The surface covered by this nanobody was a group of beta strands, bordered by a helix near the C-terminus and a proline-rich stretch near the N-terminus. It belonged to KGA66_21105, a UPF0235 protein from Actinomycetes.

The target sequence: MTPPRPHGLPSGHHEQRREDRSSPDMRVAIRVKPGASRTKVGGSYGAGAALIVAVSERAVDGKATEAALKALADAIGVARRKVRLVSGVNSRDKLVEILDPPSGLAHRLETLRAG

The starting nanobody: QVQLVESGGGLVQPGGSLRLSCVASGFTFSSGSYMEMGWFRQAPGKEREGLSRIFLGPFDFTSYSDSVKGRFTISRDNAKNTVYLQMNSLKPEDTAVYYCARADGAYITWDSYNYWGQGTQVTVSS

Predicted structure:
Amino acid sequence: MTPPRPHGLPSGHHEQRREDRSSPDMRVAIRVKPGASRTKVGGSYGAGAALIVAVSERAVDGKATEAALKALADAIGVARRKVRLVSGVNSRDKLVEILDPPSGLAHRLETLRAG
Amino acid sequence: QVQLVESGGGLVQPGGSLRLSCVASGFTFSSGSYMEMGWFRQAPGKEREGLSRIFLGPFDFTSYSDSVKGRFTISRDNAKNTVYLQMNSLKPEDTAVYYCARADGAYITWDSYNYWGQGTQVTVSS
């Protein structure tokens, strides 16, 4: 059976409204390390799967989470608004969605996970 | 080899319910590897549409397309190596072939779904 594409448009194509098309959004598992000596996005956690996002902010009032999402956005070169937390609000283990991911993002993430 | 087999489709009246099953073989859901299972459908004359996804990690993470949110529920039973799609409040526009699929990798897009079942027909009609 030929693998079918999901309902879909070419990767990287931008639309006026997200609900008008199925954007090929990317999901990325991250592990947040609050209270680090410096902000760093790199390395992997668990069975080598989650991307480590270390931030200097402490885990207080969502500060570490917001800092982690911003650090991730900066590290992969996308606007903060394109990085959406989809699960893990109260956990250091988070699932993040990258909206309208640029071409080459998969390679960039793999480089970051390698350290 | 990875195999996915859907079942549970059929004919149902508008407003009715069905539960689809996707039995997996060649792998288990309890692995520590990043893995996502999804349900998709393709109606006649339309592109295939993603409906629901369950990302298997420290906690299950689920999501739904706007067209099915609130009506469809994805779940799994590790002991049976099975993913389910509970479909409630069915409408004629839900008529389609429904597919189960698996995506692998540290980062997952719609192009990451490389393993597909054969599909099961769901028809919603009076």
């Amino acid at each position: 059976m030929t693998p079918p594409r999901p309902h879909g448009l070419p990767s990287g194509h931008h639309e006026q409204r997200r609900e008008d098309r199925s954007s090929p959004d990317m999901r990325v598992a991250i592990r947040v390390k609050p209270g680090a000596s410096r902000t760093k996005v790199g390395g992997s956690y668990g069975a080598g799967a989650a991307l480590i996002v270390a931030v200097s902010e402490r885990a207080v009032d969502g500060k570490a989470t917001e800092a982690a999402l911003k650090a991730l956005a900066d590290a992969i070169g996308v606007a903060r608004r394109k990085v959406r937390l989809v699960s893990g609000v109260n956990s250091r283990d988070k699932l993040v969605e990258i909206l309208d991911p640029p071409s080459g993002l998969a390679h960039r993430l793999e480089t970051l996970r390698a350290g | 080899q990875v195999q996915l087999v859907e079942s549970g489709g059929g004919l149902v009246q508008p407003g009715g319910s069905l539960r689809l099953s996707c039995v997996a073989s060649g792998f288990t859901f309890s692995s520590g590897s990043y893995m996502e299972m999804g349900w998709f459908r393709q109606a006649p004359g339309k592109e295939r549409e993603g409906l629901s996804r369950i990302f298997l990690g420290p906690f299950d993470f689920t999501s739904y397309s706007d067209s099915v949110k609130g009506r469809f529920t994805i779940s799994r039973d590790n002991a049976k190596n099975t993913v389910y799609l509970q479909m409630n409040s069915l409408k004629p526009e839900d008529t389609a072939v429904y597919y189960c699929a698996r995506a692998d990798g540290a980062y997952i897009t719609w192009d990451s779904y490389n393993y597909w079942g054969q599909g099961t027909q769901v028809t919603v009609s009076s």

Every structure and binding effect described here was predicted by computer, and none was measured in an experiment. Each round altered the parent sequence, meaning the best design up to that point. Changes always refer to the binder, and numbering runs sequentially along each chain, without an antibody scheme.

## Round 1: R53D

The first change reversed the charge of R53 in CDR2. The starting design could not be placed reliably on the target, so the arginine's partners were unknown. The result was a predicted loss. The variant's placement was also uncertain, leaving no contacts to explain it.

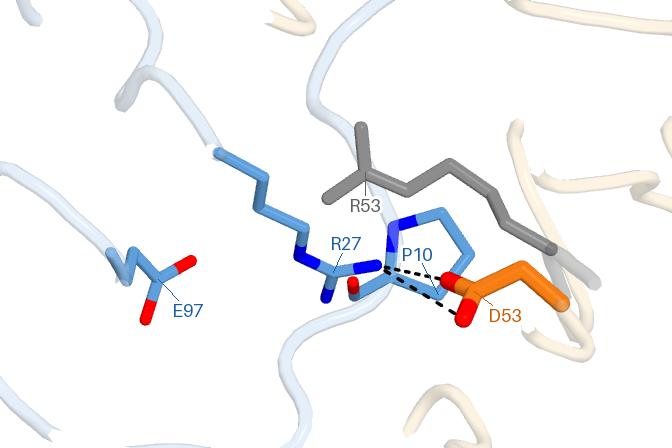
R53D is shown with target P10, R27 and E97, with the old side chain gray, the new one orange and target residues blue. Throughout, dashed lines are the polar contacts of just the one model drawn; the description keeps to bonds found in a majority of the models.

## Round 2: A106Q and I108D

Two nonpolar CDR3 residues, neither with dependable contacts, became glutamine and aspartate. This pair was inferior by the score. No settled binding arrangement emerged, and the two effects could not be separated.

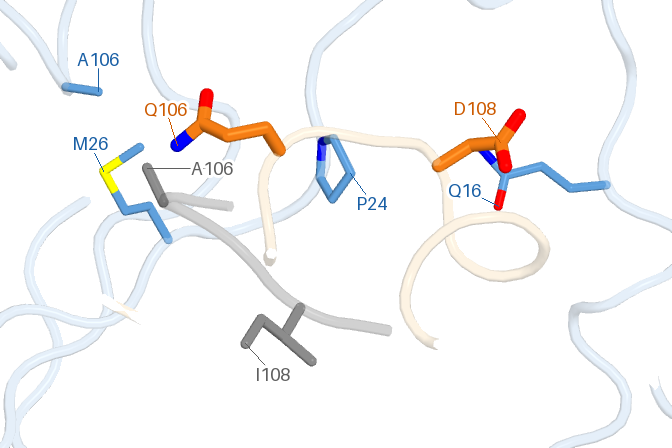
A106Q and I108D appear with target Q16, P24, M26 and A106, with the old binder overlaid on the new pose.

## Round 3: Y34D

In CDR1, aspartate replaced Y34, a ring whose partners were likewise undefined. The change was predicted to diminish binding. The model again offered no trustworthy interface to interpret, and the starting design remained the parent sequence.

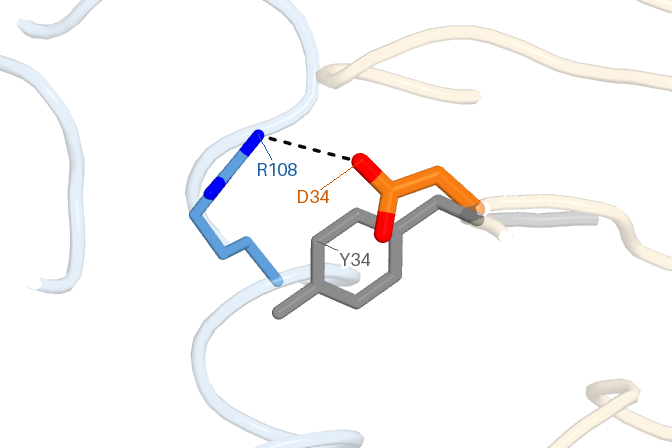
Y34D appears with target R108, with the old binder overlaid on the new pose.

## Round 4: R53W and F61Y

Within CDR2, R53 became tryptophan and F61 became tyrosine. Neither old residue had contacts that could be assigned. Together the changes gave a large predicted gain, and both entered the parent sequence.

The nanobody now had a well-defined position. Its W53 rested against target P24, while Y61 lay against target R27, V86 and L95 and hydrogen-bonded to E97. Aromatic rings pair well with proline, and tyrosine supplies a hydroxyl that phenylalanine lacks, so either change, or both, could have helped.

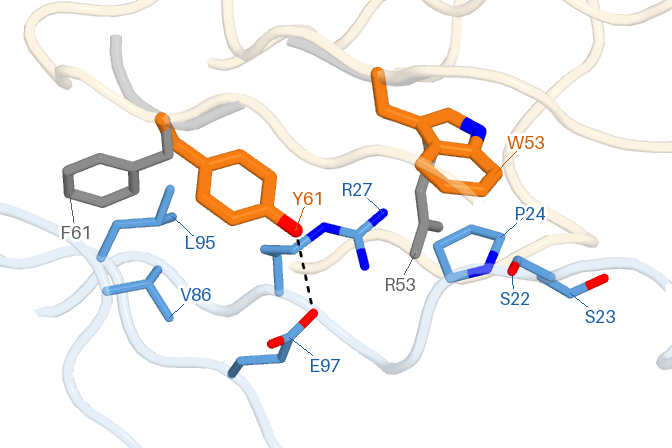
R53W and F61Y are shown with target P24, R27, V86, L95 and E97, with the old binder overlaid on the new pose.

## Round 5: I108D

Aspartate alone now replaced I108 in CDR3, whose backbone hydrogen-bonded to the backbone of target R27. The predicted loss was large, and the binder no longer docked convincingly. Aspartate is charged and a poor strand former, so it may have unsettled this backbone pairing.

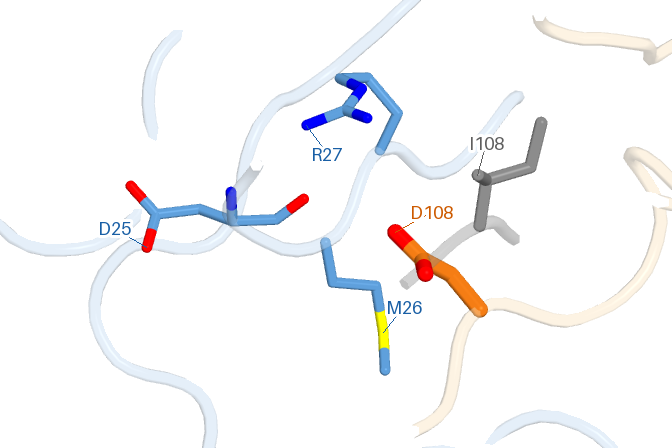
I108D is drawn with target D25, M26 and R27.

## Round 6: D111P

Further along CDR3, D111, which leaned on target L9, became proline. By the score, this variant was far inferior, and its position on the target became uncertain. Proline restricts the backbone and removes an amide hydrogen, which might have distorted the loop.

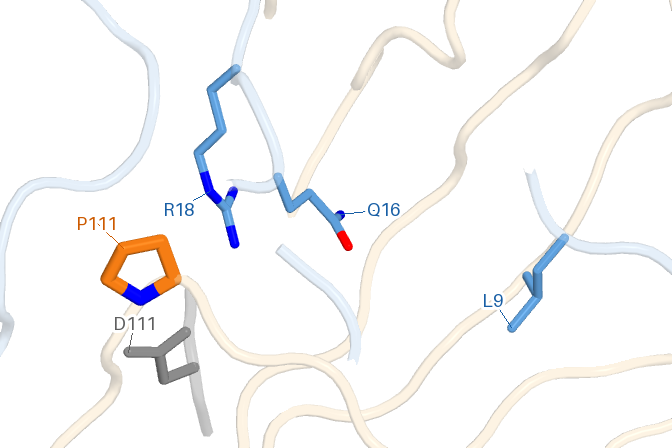
D111P is drawn with target L9, Q16 and R18.

## Round 7: D60P and Y61F

Two CDR2 neighbors changed together. The backbone of D60 had hydrogen-bonded to target S87, and Y61 had bonded to target E97 while covering R27, V86 and L95. The pair was predicted to diminish binding.

F61 kept the ring contacts but lost the hydrogen bond, and P60 only grazed target S87. The binder shifted, and its Y107 left target R113. Losing the polar bonds was a plausible cause, though neither change was tested alone.

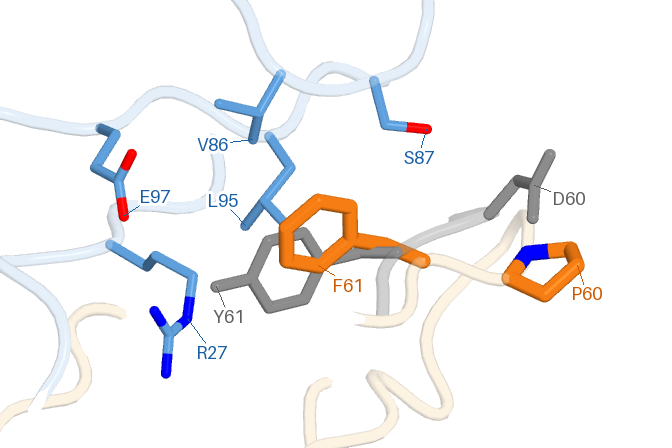
D60P and Y61F appear with target R27, V86, S87, L95 and E97.

## Round 8: F55L and I108E

Leucine replaced F55, a CDR2 ring lying against target L95, and glutamate replaced I108, the backbone partner of target R27. A large predicted loss followed, with no reliable placement. A smaller nonpolar surface, a new charge beside the target strand, or both may have been responsible.

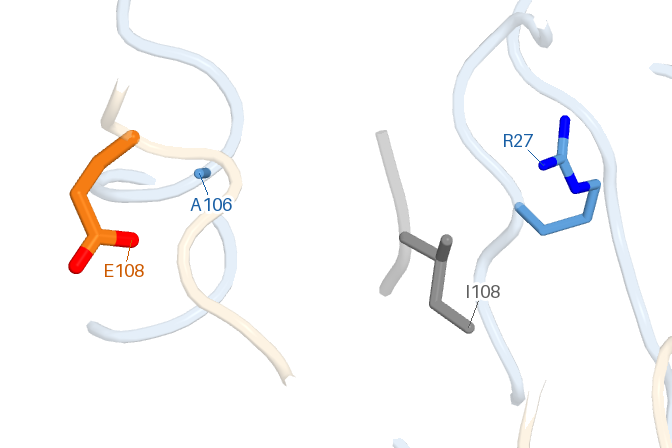
I108E is shown with target R27 and A106.

## Round 9: W110H

In CDR3, W110 touched target L9, P10 and P24 before it was exchanged for histidine. The variant was superior by the score and became the parent sequence.

H110 retained only the contact with target P24, and binder Y107 lost touch with target R113. A smaller ring apparently sufficed beside the proline, but the contacts did not explain the improvement.

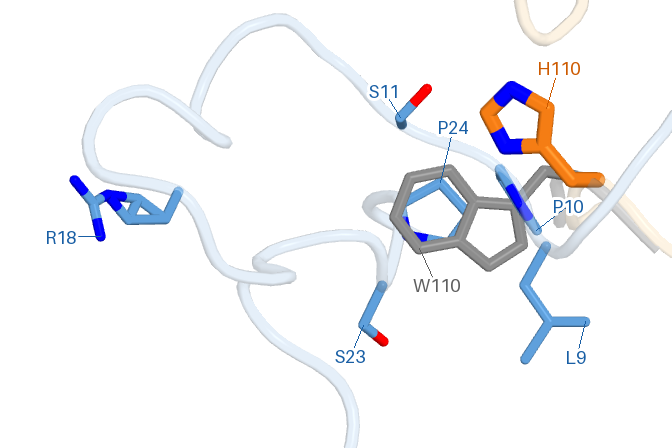
W110H is shown with target L9, P10, S11, R18, S23 and P24.

## Round 10: I108L

I108, still paired with the backbone of target R27, became its isomer leucine. This was predicted to diminish binding sharply.

The backbone bond survived, but the binder moved: its Y107 regained target R113, while its D60 lost the bond to target S87. Isoleucine branches next to the backbone and favors extended conformations, so its shape may have helped position CDR3 in a way that hydrophobicity alone could not.

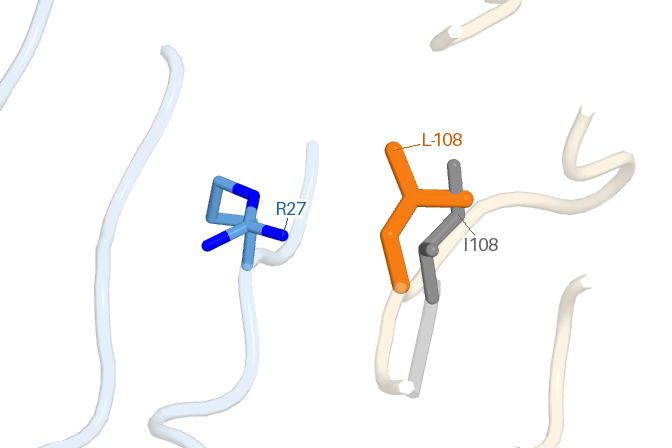
I108L is drawn with target R27.

## Round 11: Y107R

Arginine replaced Y107 in CDR3. The tyrosine had nestled between target strand residues M26 and V28 and helix residues A106, L109 and E110, with a hydrogen bond to E110. The outcome was a large predicted loss.

In a shifted pose, R107 contacted only target R113. A charged side chain probably suited this largely nonpolar pocket poorly.

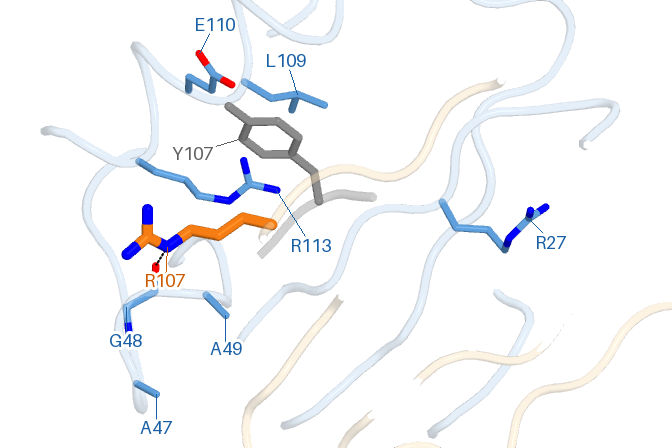
Y107R appears with target R27, A47, G48, A49, L109, E110 and R113.

## Round 12: F55W and H110Y

Two binder rings grew larger: F55, against target L95, and H110, against target P24. The combination proved far inferior by the score.

W55 still reached target L95, but Y110 had no consistent partner. The binder also shifted, breaking the bond from its D60 to target S87. Tryptophan had already fitted at position 110, so bulk there was an incomplete explanation, and either change could have contributed.

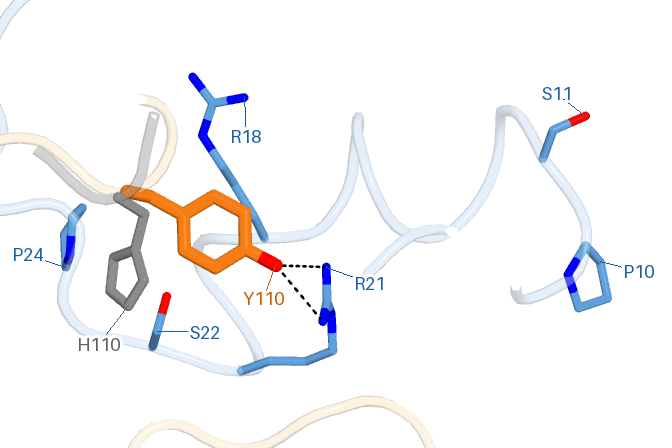
H110Y appears with target P10, S11, R18, R21, S22 and P24.

## Round 13: Y34P and I108L

Proline replaced Y34, which covered target A29, G48 and A50, while leucine again replaced I108 opposite target R27. The predicted loss was large.

L108 kept the backbone bond, and P34 merely brushed target A29. Losing the ring may have hurt, but I108L had been very costly by itself, so the proline's share was unclear.

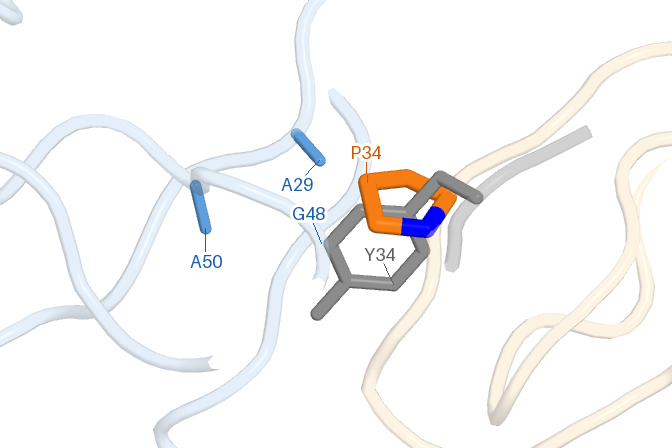
Y34P is shown with target A29, G48 and A50.

## Round 14: P58K and D104T

Neither P58 in CDR2 nor D104 in CDR3 had a persistent target contact. Changing them to lysine and threonine was predicted to boost binding, and both changes were carried forward.

K58 lightly touched target S91 and D93, while T104 still had no regular partner. As the pose adjusted, binder Y107 recovered target R113, and binder F59 left target S87, D93 and K94. Lysine near an aspartate may have offered some attraction, though altered loop shape from either change was also possible.

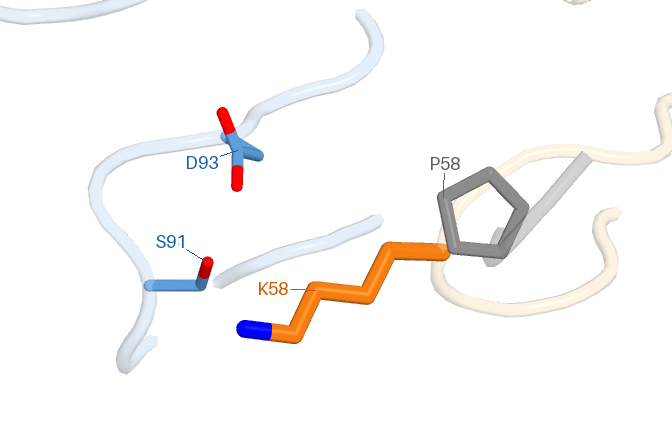
P58K is shown with target S91 and D93.

## Round 15: Y107I

Isoleucine replaced Y107, which then contacted target M26, V28, A106, L109, E110 and R113 and hydrogen-bonded to E110. This single change brought a large predicted gain and joined the parent sequence.

The binder shifted, and I107 kept all those neighbors except target A106, while giving up the hydrogen bond. A compact nonpolar side chain probably fitted between strand and helix better than tyrosine did, a reading consistent with arginine's poor showing there.

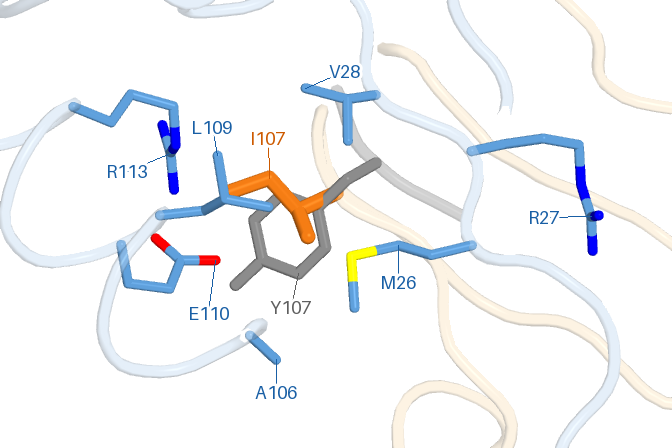
Y107I is drawn with target M26, R27, V28, A106, L109, E110 and R113.

## Round 16: H110W

H110, resting on target P24, was changed back to tryptophan. Predicted binding was essentially unchanged, and the parent sequence kept histidine.

W110 touched target P6 as well as P24, while binder I107 lost target V28. These effects may have offset each other, and histidine's earlier advantage seemed to depend on the surrounding sequence.

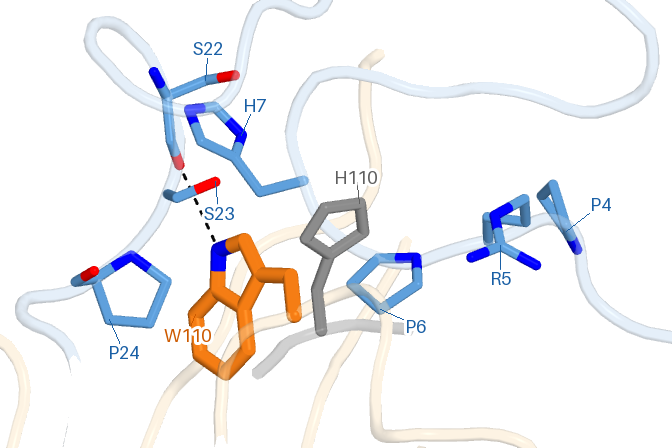
H110W is drawn with target P4, R5, P6, H7, S22, S23 and P24.

## Round 17: E36Q and I107E

Glutamine replaced E36 in CDR1, which formed a salt bridge with target R27. Glutamate replaced I107, which sat among target M26, V28, L109, E110 and R113. The variant was far inferior by the score and could not be placed with confidence. One change neutralized a paired charge and the other put charge into a mostly nonpolar pocket, so either could have disrupted the interface.

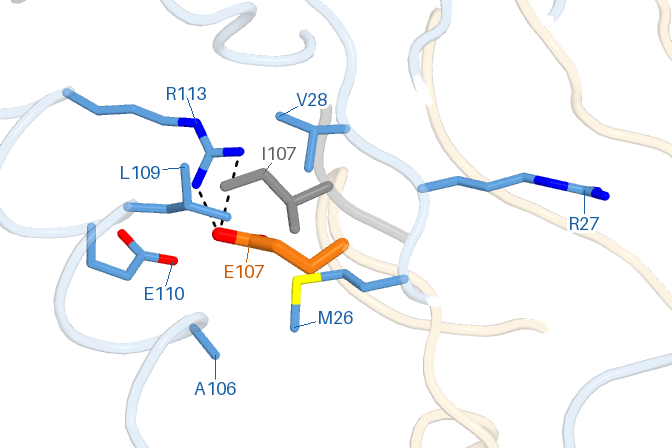
I107E appears with target M26, R27, V28, A106, L109, E110 and R113.

## What the predictions favored

The best design overall came from round 15. It carried R53W, P58K, F61Y, D104T, Y107I and W110H, and was far superior to the start by the score, with a confidently modelled interface.

Its sequence: QVQLVESGGGLVQPGGSLRLSCVASGFTFSSGSYMEMGWFRQAPGKEREGLSWIFLGKFDYTSYSDSVKGRFTISRDNAKNTVYLQMNSLKPEDTAVYYCARATGAIITHDSYNYWGQGTQVTVSS

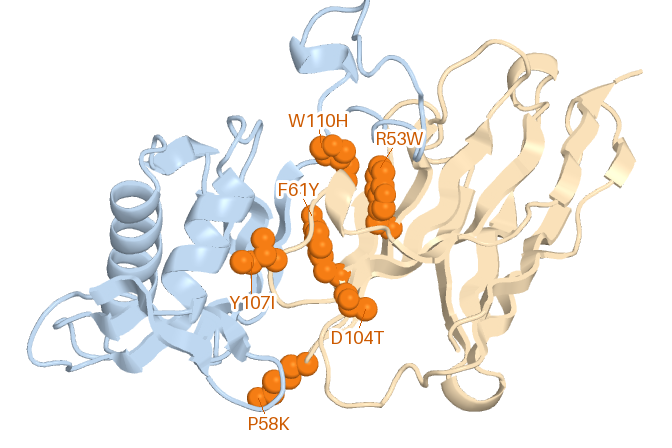
The whole final complex shows the target in pale blue and the binder in pale orange, with side chains that differ from the start as orange spheres.

The predictions favored a CDR3 that ran alongside a target strand, with binder A106 and I108 bonding backbone to backbone with target A29 and R27. Isoleucine was the preferred residue tried at both binder positions 107 and 108, apparently filling the pocket between strand and helix at the first and supporting backbone shape at the second. Next to them, binder T109 lay against target M26.

Around that core, the favored binder presented rings: W53 and H110 against target P24, F55 against target L95, and Y34 over target A29, G48 and A50. Tryptophan served about as well as histidine at binder position 110 in the final setting. Polar contacts completed the surface, with binder Y61 lying across the strands to bond with target E97, and binder E36 pairing with target R27.

The predictions argued against charge at binder positions 107 and 108, even leucine at 108, and proline at 111. They also disfavored variants that removed the Y61 hydroxyl or the E36 charge, resized F55, or put proline at 34 or 60, although those cautions rested on paired changes and were less certain.